Designing a nanobody against an HPr family phosphocarrier protein

An asparagine, able both to donate and to accept hydrogen bonds, projects from a helix amid the charged and hydrophobic side chains of this binding site. It belongs to the target, an HPr family phosphocarrier protein from a Xanthomonadales bacterium, and the binder is a nanobody. All structures and binding effects here are computed, not measured.

Target sequence: MPSKRVTIRNEFGLHARPATKLVECANRFDCEVRLSNGRRTVDGKSIMALLTLAAAPGMEVLLETHGNDEQRALEELESLIASGFGDPDP

Starting nanobody: QVQLVESGGGLVQPGGSLRLSCVASGFTVSTYSMNWFRQAPGKEREFVAGVTDLLGSTYYADSVKGRFTVSRDDAKNTVYLQMNSLKPEDTGVYYCKRNSSETFSSLWGQGTQVTVSS

A model of the two together, with the target as the first chain:
């Protein structure tokens, strides 16, 4: 199961807008997507689940993928998170 | 009993339109992300379009952007795929898929055949 530590760069963390973009990306792949802050692991295909992670700016999360598209999903999701979800997000 | 039932497929000429429906039973569609996938003979299933849980944001494969529109009717517990400007390359079985938010598991419909041929 491939994994990568990624840093949340958005000024206001992983709130509804970046969570939506993450879900939109993750849902394109036929694999499980998990995010963990060391205490909680949540489904990356649910906006509601991602909001419970409460990832603040500068926080590292562990991104994990498992299934048919696991490597492609990991790379695309890492790139999305590293870019600040496509645009600067207040 | 939890299930998804697709309908609306058929034979259509290139440039034509079809509207697919995915009726959900046993759960509320707005609490899950819902996707459309398609599979042509001899190929793997590929992502087409979807709508997120909660906010209902829509997203599309590059090959269908501008031609296909996904929507969700919460009152009817149904997801639609409006397919315009159809091409022979759009031929395949179209599947509705529910992404699970609690178990990481998916639910698939049985599929509906779309054939685009002159």
């Amino acid at each position: 199961m491939p994994s990568k530590r990624v840093t949340i760069r958005n000024e206001f963390g992983l709130h509804a807008r970046p969570a939506t973009k993450l879900v939109e990306c993750a849902n394109r792949f036929d694999c499980e997507v998990r995010l963990s802050n060391g205490r909680r692991t949540v489904d990356g295909k649910s906006i509601m689940a991602l909001l419970t992670l409460a990832a603040a700016p500068g926080m590292e999360v562990l991104l994990e993928t498992h299934g048919n598209d696991e490597q492609r999903a990991l790379e695309e999701l890492e790139s999305l998170i590293a870019s600040g979800f496509g645009d600067p997000d207040p | 009993q939890v299930q998804l039932v697709e309908s609306g497929g058929g034979l259509v000429q290139p440039g034509g339109s079809l509207r697919l429906s995915c009726v959900a039973s046993g759960f509320t569609v707005s609490t899950y992300s819902m996707n459309w996938f398609r599979q042509a003979p001899g190929k793997e299933r590929e992502f087409v379009a979807g709508v997120t849980d909660l906010l209902g944001s829509t997203y599309y494969a590059d090959s269908v952007k501008g031609r296909f529109t996904v929507s969700r009717d919460d009152a009817k517990n149904t997801v639609y795929l409006q397919m315009n400007s159809l091409k022979p390359e759009d031929t395949g079985v179209y599947y509705c898929k529910r992404n699970s938010s609690e178990t990481f598991s998916s639910l698939w419909g049985q599929g509906t055949q779309v054939t685009v041929s002159s």

That asparagine is target N27, and it begins hydrogen bonded to binder S33, N35, Y59 and N99. These come from the nanobody's three binding loops, CDR1, CDR2 and CDR3. Residues are numbered sequentially along each chain, not by an antibody scheme.

1. What does S33D, an acid in place of a CDR1 serine, do? Prediction: computed binding goes down sharply. The serine hydrogen bonds to target N27 and the backbone of target K45, whereas the aspartate design cannot be placed reliably on the target. This spot probably suits a small neutral hydroxyl better than a charge that must shed its water.

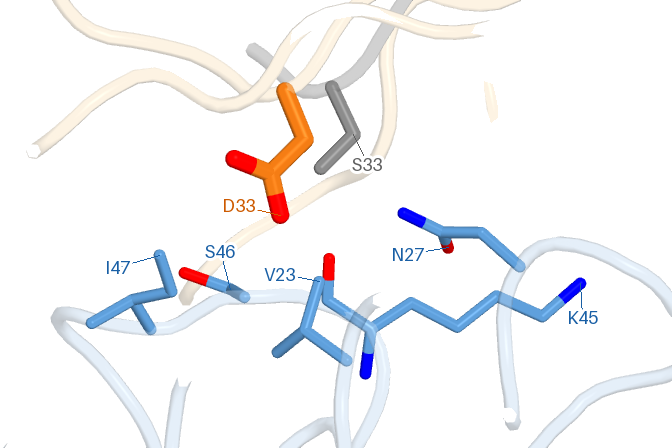
S33D, with the old side chain in gray, the new one in orange, and target residues including N27 and K45 in blue. These views use one predicted model apiece and draw its polar contacts as dashes; only those that persist from model to model count as bonds in the text.

2. How does the design respond to S101G in CDR3? Prediction: the modelled interaction gets stronger, and this becomes the working design. The serine only grazes target D43, on a strand. Glycine hydrogen bonds to D43 through its backbone, and binder S100 gains a bond to it too. Glycine's conformational freedom may let the loop turn its donors toward the acid.

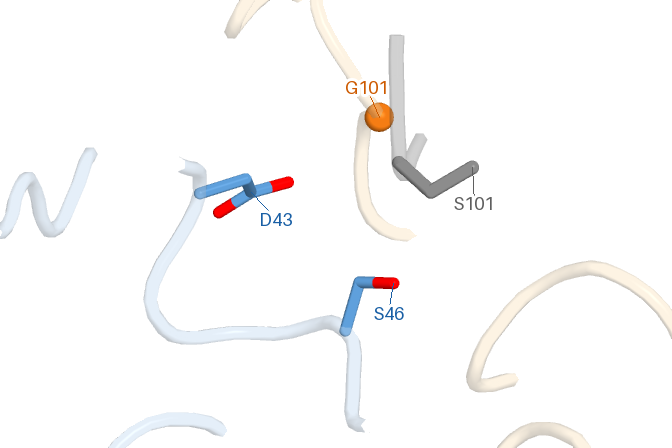
S101G beside target D43 and S46.

3. What follows from L54N, which makes a CDR2 side chain polar? Prediction: computed binding goes down. Leucine rests against target I47 and M48, a hydrophobic pair on a helix. Asparagine keeps only M48, and binder S100 loses its bond to target D43. An amide is likely a poorer partner for this greasy patch.

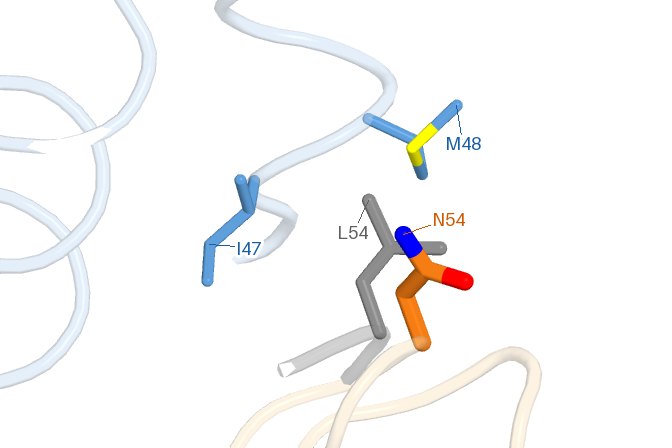
L54N with target I47 and M48.

4. What if S57L makes a nearby CDR2 side chain hydrophobic? Prediction: the modelled interaction is much weaker. Serine donates a hydrogen bond to target E24. Leucine cannot, and merely brushes target T20, while binder L55 comes away from target I47. Either the lost bond or the added bulk could be responsible.

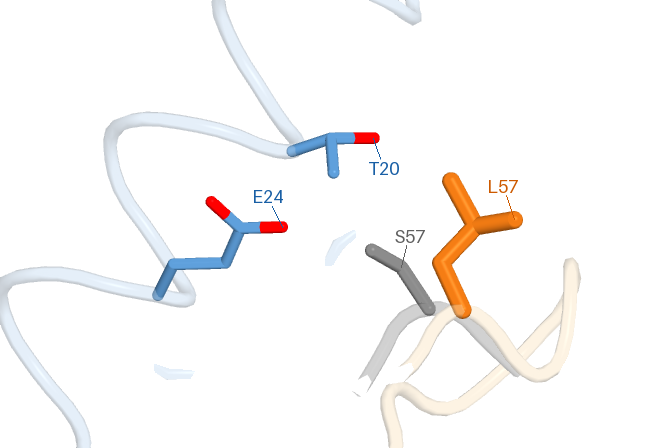
S57L near target T20 and E24.

5. And what if S57G removes that side chain altogether? Prediction: expected affinity is lower, so serine stays. Glycine makes no lasting contact with the target, and binder T52 leaves target V23, although binder N99 settles against target N27. Both replacements lose the bond to target E24, which suggests that it matters and that leucine's bulk adds a further cost.

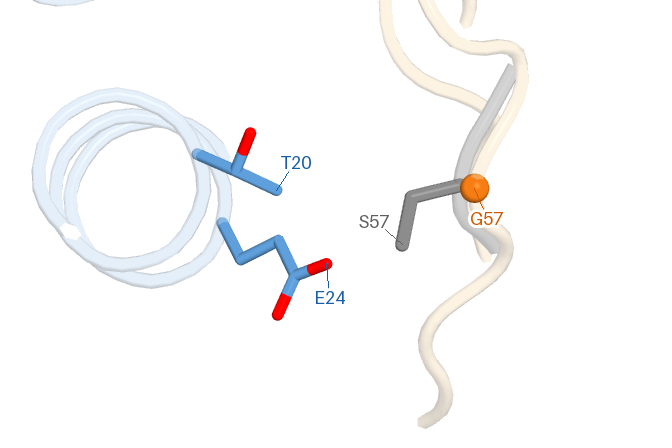
S57G near target T20 and E24.

6. How does T52V, trading a hydroxyl for a methyl in CDR2, fare? Prediction: computed binding falls. Valine lies against target V23 and I47 just as threonine does, so its own contacts do not explain the result. Binder L54 does lose touch with target I47, hinting that the hydroxyl helps to position the loop.

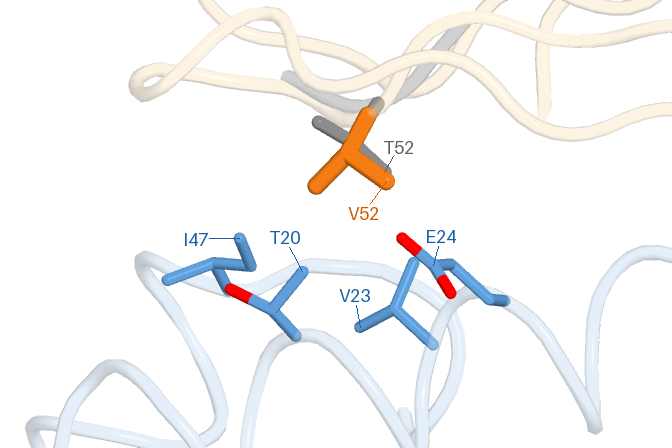
T52V among target T20, V23, E24 and I47.

7. What happens when Y59I replaces an aromatic ring in CDR2? Prediction: computed affinity is about the same, and the working design keeps tyrosine. Isoleucine still covers target E24 and N27 and reaches target R28, but lacks tyrosine's hydrogen bond to N27. Elsewhere, binder R45 gains a salt bridge to target D30, while binder Y60 and N99 lose bonds to target R28 and N27, respectively. Gains and losses may cancel.

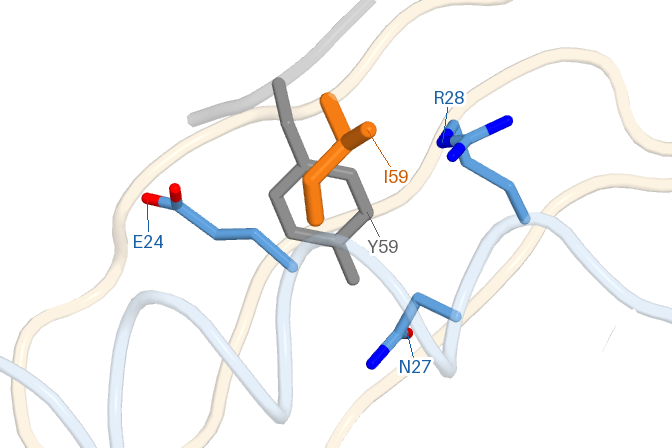
Y59I with target E24, N27 and R28.

8. What comes of pairing T52M in CDR2 with F104E in CDR3? Prediction: the modelled interaction gets far weaker. Methionine spreads over target T20, V23 and E24 but leaves I47, and binder S57 loses its bond to E24. Phenylalanine lies across target R34, T41, V42 and D43, whereas glutamate finds no stable partner. Both regions are disturbed, so neither change can be blamed alone.

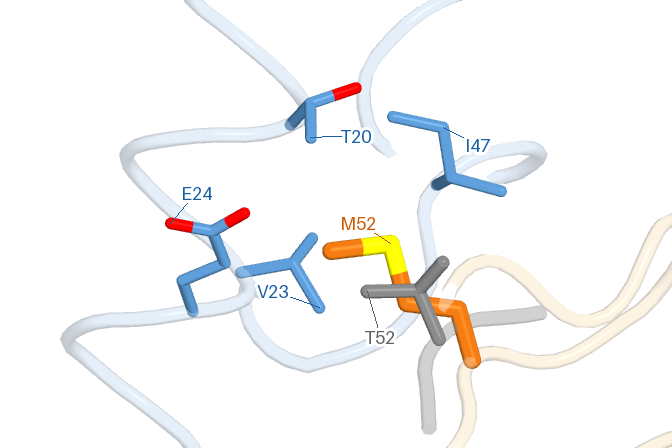
T52M among target T20, V23, E24 and I47.

9. What is the effect of N99Q, which lengthens a CDR3 amide? Prediction: computed binding is essentially unchanged, and the change is not kept. Asparagine hydrogen bonds to target N27 and leans on target K45. Glutamine touches both, bonding to K45 and to the backbone of N27. The extra contacts may only repay the cost of ordering a more flexible side chain.

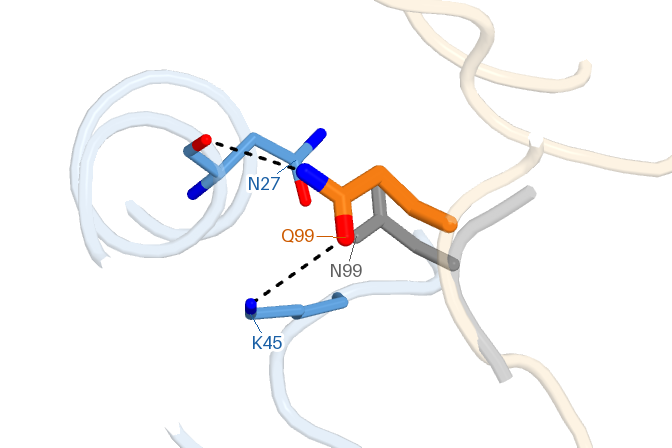
N99Q beside target N27 and K45.

10. How do S33R in CDR1 and F104I in CDR3 do together? Prediction: expected affinity is far lower. No dependable arrangement of the complex emerges, so the new contacts are unknown. Arginine may be too large for serine's place by target N27 and K45, which would fit the S33D result, but losing the ring of binder F104 could also contribute.

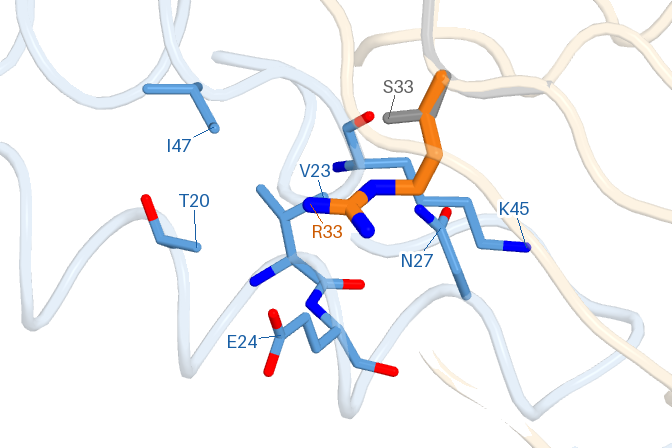
S33R laid onto the earlier design's pose, with target residues including V23, N27 and K45.

11. What does L54I, which moves only a side-chain branch, bring? Prediction: the modelled interaction weakens. Like asparagine, isoleucine keeps target M48 and loses I47. CDR3 contacts also shift, with binder T103 gaining bonds to target E32 and binder S100 losing its bond to target D43. Hydrophobicity alone seems insufficient at binder position 54, where leucine's shape spans the patch.

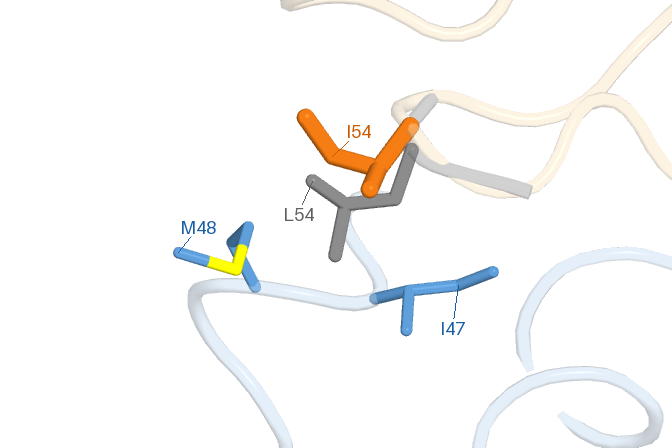
L54I with target I47 and M48.

12. What if N99S shortens the CDR3 side chain next to target N27? Prediction: computed binding goes up, and N99S joins S101G in the working design. Serine stays against target K45 but gives up the hydrogen bond to N27, as does binder Y59. Binder N35 now nestles against N27 and bonds to its side chain instead of its backbone. The smaller residue may allow a better fit around the target asparagine.

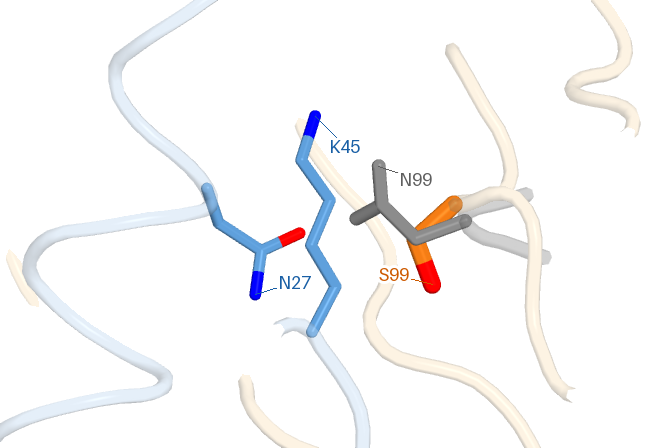
N99S beside target N27 and K45.

13. Where do two conservative changes, D53N in CDR2 and F104Y in CDR3, lead? Prediction: computed affinity is much lower. Aspartate hydrogen bonds to target S46 and the backbone of target I47 and M48, while asparagine scarcely reaches I47. Tyrosine only skims target E32 and R34, in place of phenylalanine's contact with R34, V42 and D43. Loss of the aspartate's bonds is a plausible cause, though this design does not separate the changes.

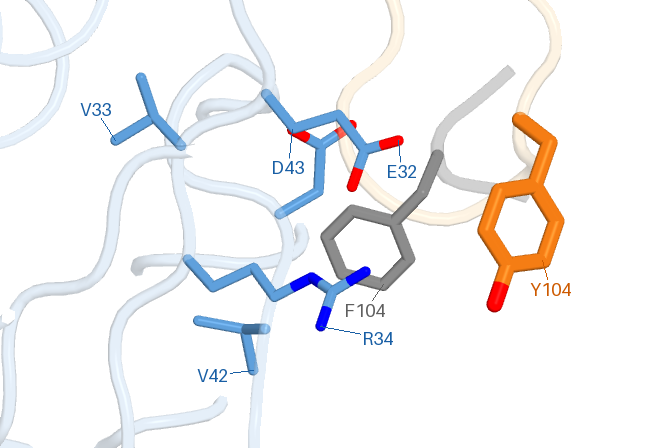
F104Y with target residues including E32, R34, V42 and D43.

14. How does E102L, a hydrophobic residue for a CDR3 acid, turn out? Prediction: the modelled interaction holds about level, so the working design stays as it is. Glutamate has no settled contact, whereas leucine lies against target R34 and T41 and bonds to R34 through its backbone. Binder F104, however, leaves target V42 and D43, so one contact patch may simply replace another.

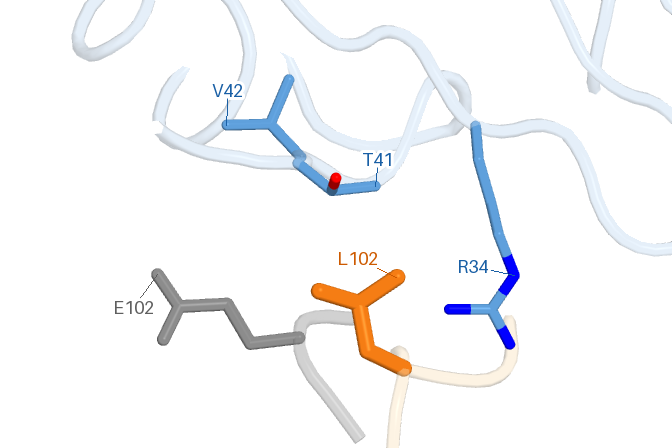
E102L near target R34, T41 and V42, with the old binder laid onto the new pose.

15. What about E102L together with its neighbor T103P? Prediction: expected affinity is higher, and both changes enter the working design. Neither old residue holds the target steadily, but leucine now meets target R34 and D43, and proline meets target E32. Binder G101 pairs backbone to backbone with target V33, and binder Y59 and S99 bond to target N27, although binder F104 leaves target R34 and V42. Since E102L alone is neutral, proline appears to make the difference, perhaps by stiffening the loop along the strand. Whether it needs the leucine is untested.

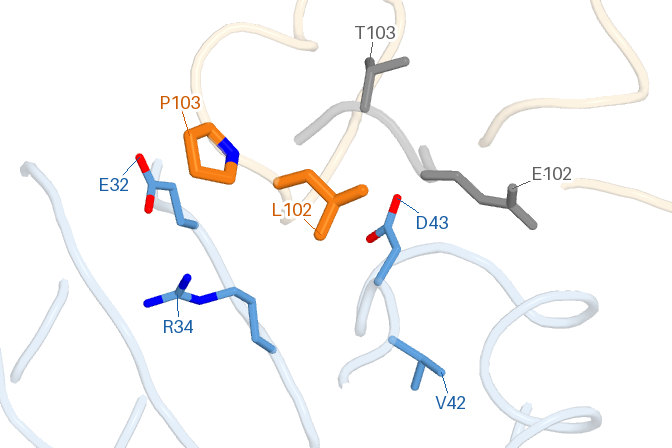
E102L and T103P near target E32, R34, V42 and D43, with the old binder laid onto the new pose.

16. What does reversing a CDR2 charge with D53K do? Prediction: computed binding drops steeply. Aspartate holds target S46 and the backbone of target I47 and M48, while the lysine design yields no trustworthy bound structure. Backbone NH groups at the start of a helix generally welcome a negative charge, which would explain this result and fit the design containing D53N.

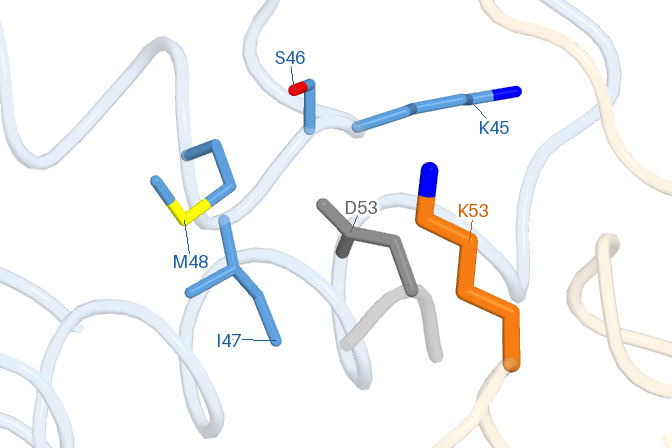
D53K with target K45, S46, I47 and M48.

17. How does a larger ring, Y59W, perform? Prediction: the modelled interaction becomes much weaker. Tryptophan still covers target E24 and N27, but exchanges the hydrogen bond to N27 for one to the E24 backbone, and binder Y60 loses its bond to target R28. Y59I tolerates the same losses, so the contacts leave this unexplained. The double ring may simply fit poorly.

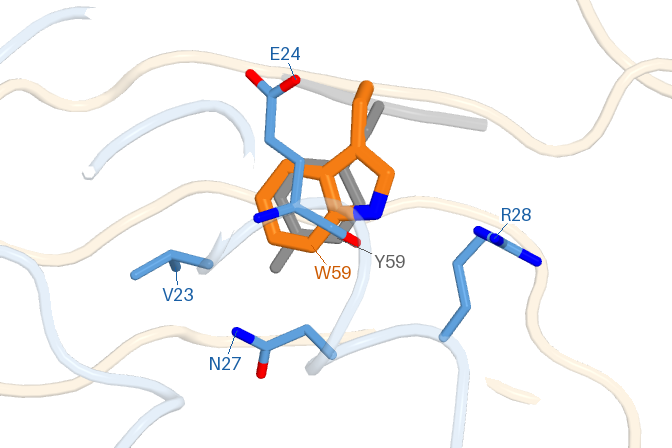
Y59W among target V23, E24, N27 and R28.

18. What if Y59K puts a positive charge there? Prediction: computed affinity hardly moves, and tyrosine is retained. Lysine rests against target E24 without a salt bridge and leaves N27. Binder N35 and S99 also lose their bonds to target N27, and binder Y60 its bond to target R28, while binder F47 gains contact with N27. Why these losses cost so little is unclear.

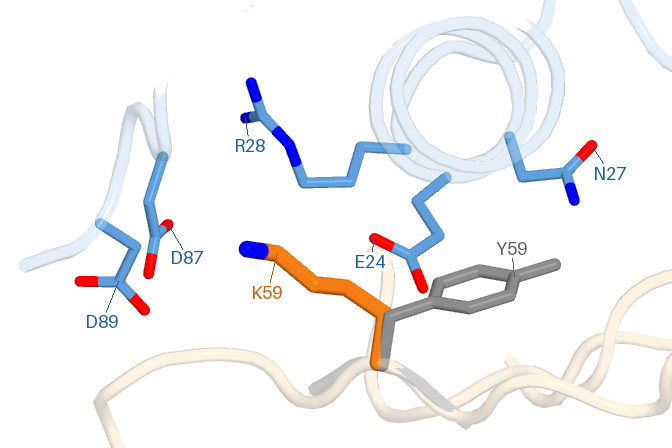
Y59K with target residues including E24, N27 and R28.

The best design overall carries N99S, S101G, E102L and T103P, all in CDR3. Its predicted affinity is much higher than that of the starting nanobody, and its interface is modelled with confidence.

Final nanobody: QVQLVESGGGLVQPGGSLRLSCVASGFTVSTYSMNWFRQAPGKEREFVAGVTDLLGSTYYADSVKGRFTVSRDDAKNTVYLQMNSLKPEDTGVYYCKRSSGLPFSSLWGQGTQVTVSS

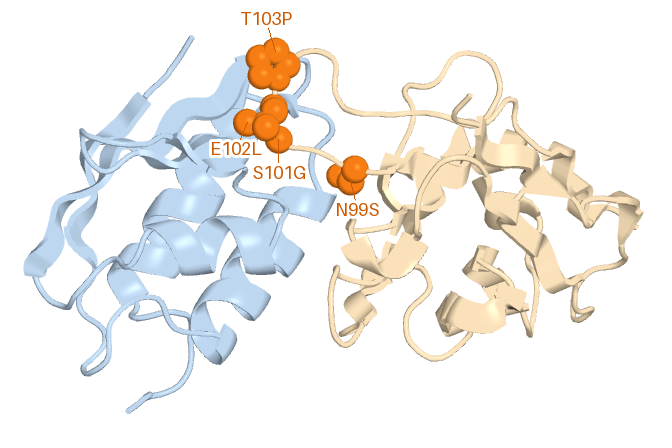
The whole final complex, with the target in pale blue, the binder in pale orange and the side chains that differ from the start as orange spheres.

Around target N27, the predictions favor compact, neutral hydrogen-bonding residues on the binder: S33, N35 and S99. Binder position 59 is more forgiving, accepting tyrosine, isoleucine or lysine. Binder F47 against target R28 and the salt bridge from binder K97 to target D30 also belong to the interface, though these positions, like binder N35, are never varied.

In CDR2, the predictions favor aspartate at 53 for the helix start following target S46, leucine at 54 across target I47 and M48, threonine at 52 against target V23 and I47, and serine at 57 to bond with target E24. In CDR3, they favor glycine at 101 followed by leucine and proline, which together with S100 engage the target strands at E32, V33, R34 and D43.

The binder changes to avoid, by these predictions, are a charge at 33, a positive residue in place of the acid at 53, loss of the hydroxyl at 52 or 57, and tryptophan at 59. At 54, even exchanging leucine for its isomer lowers computed binding.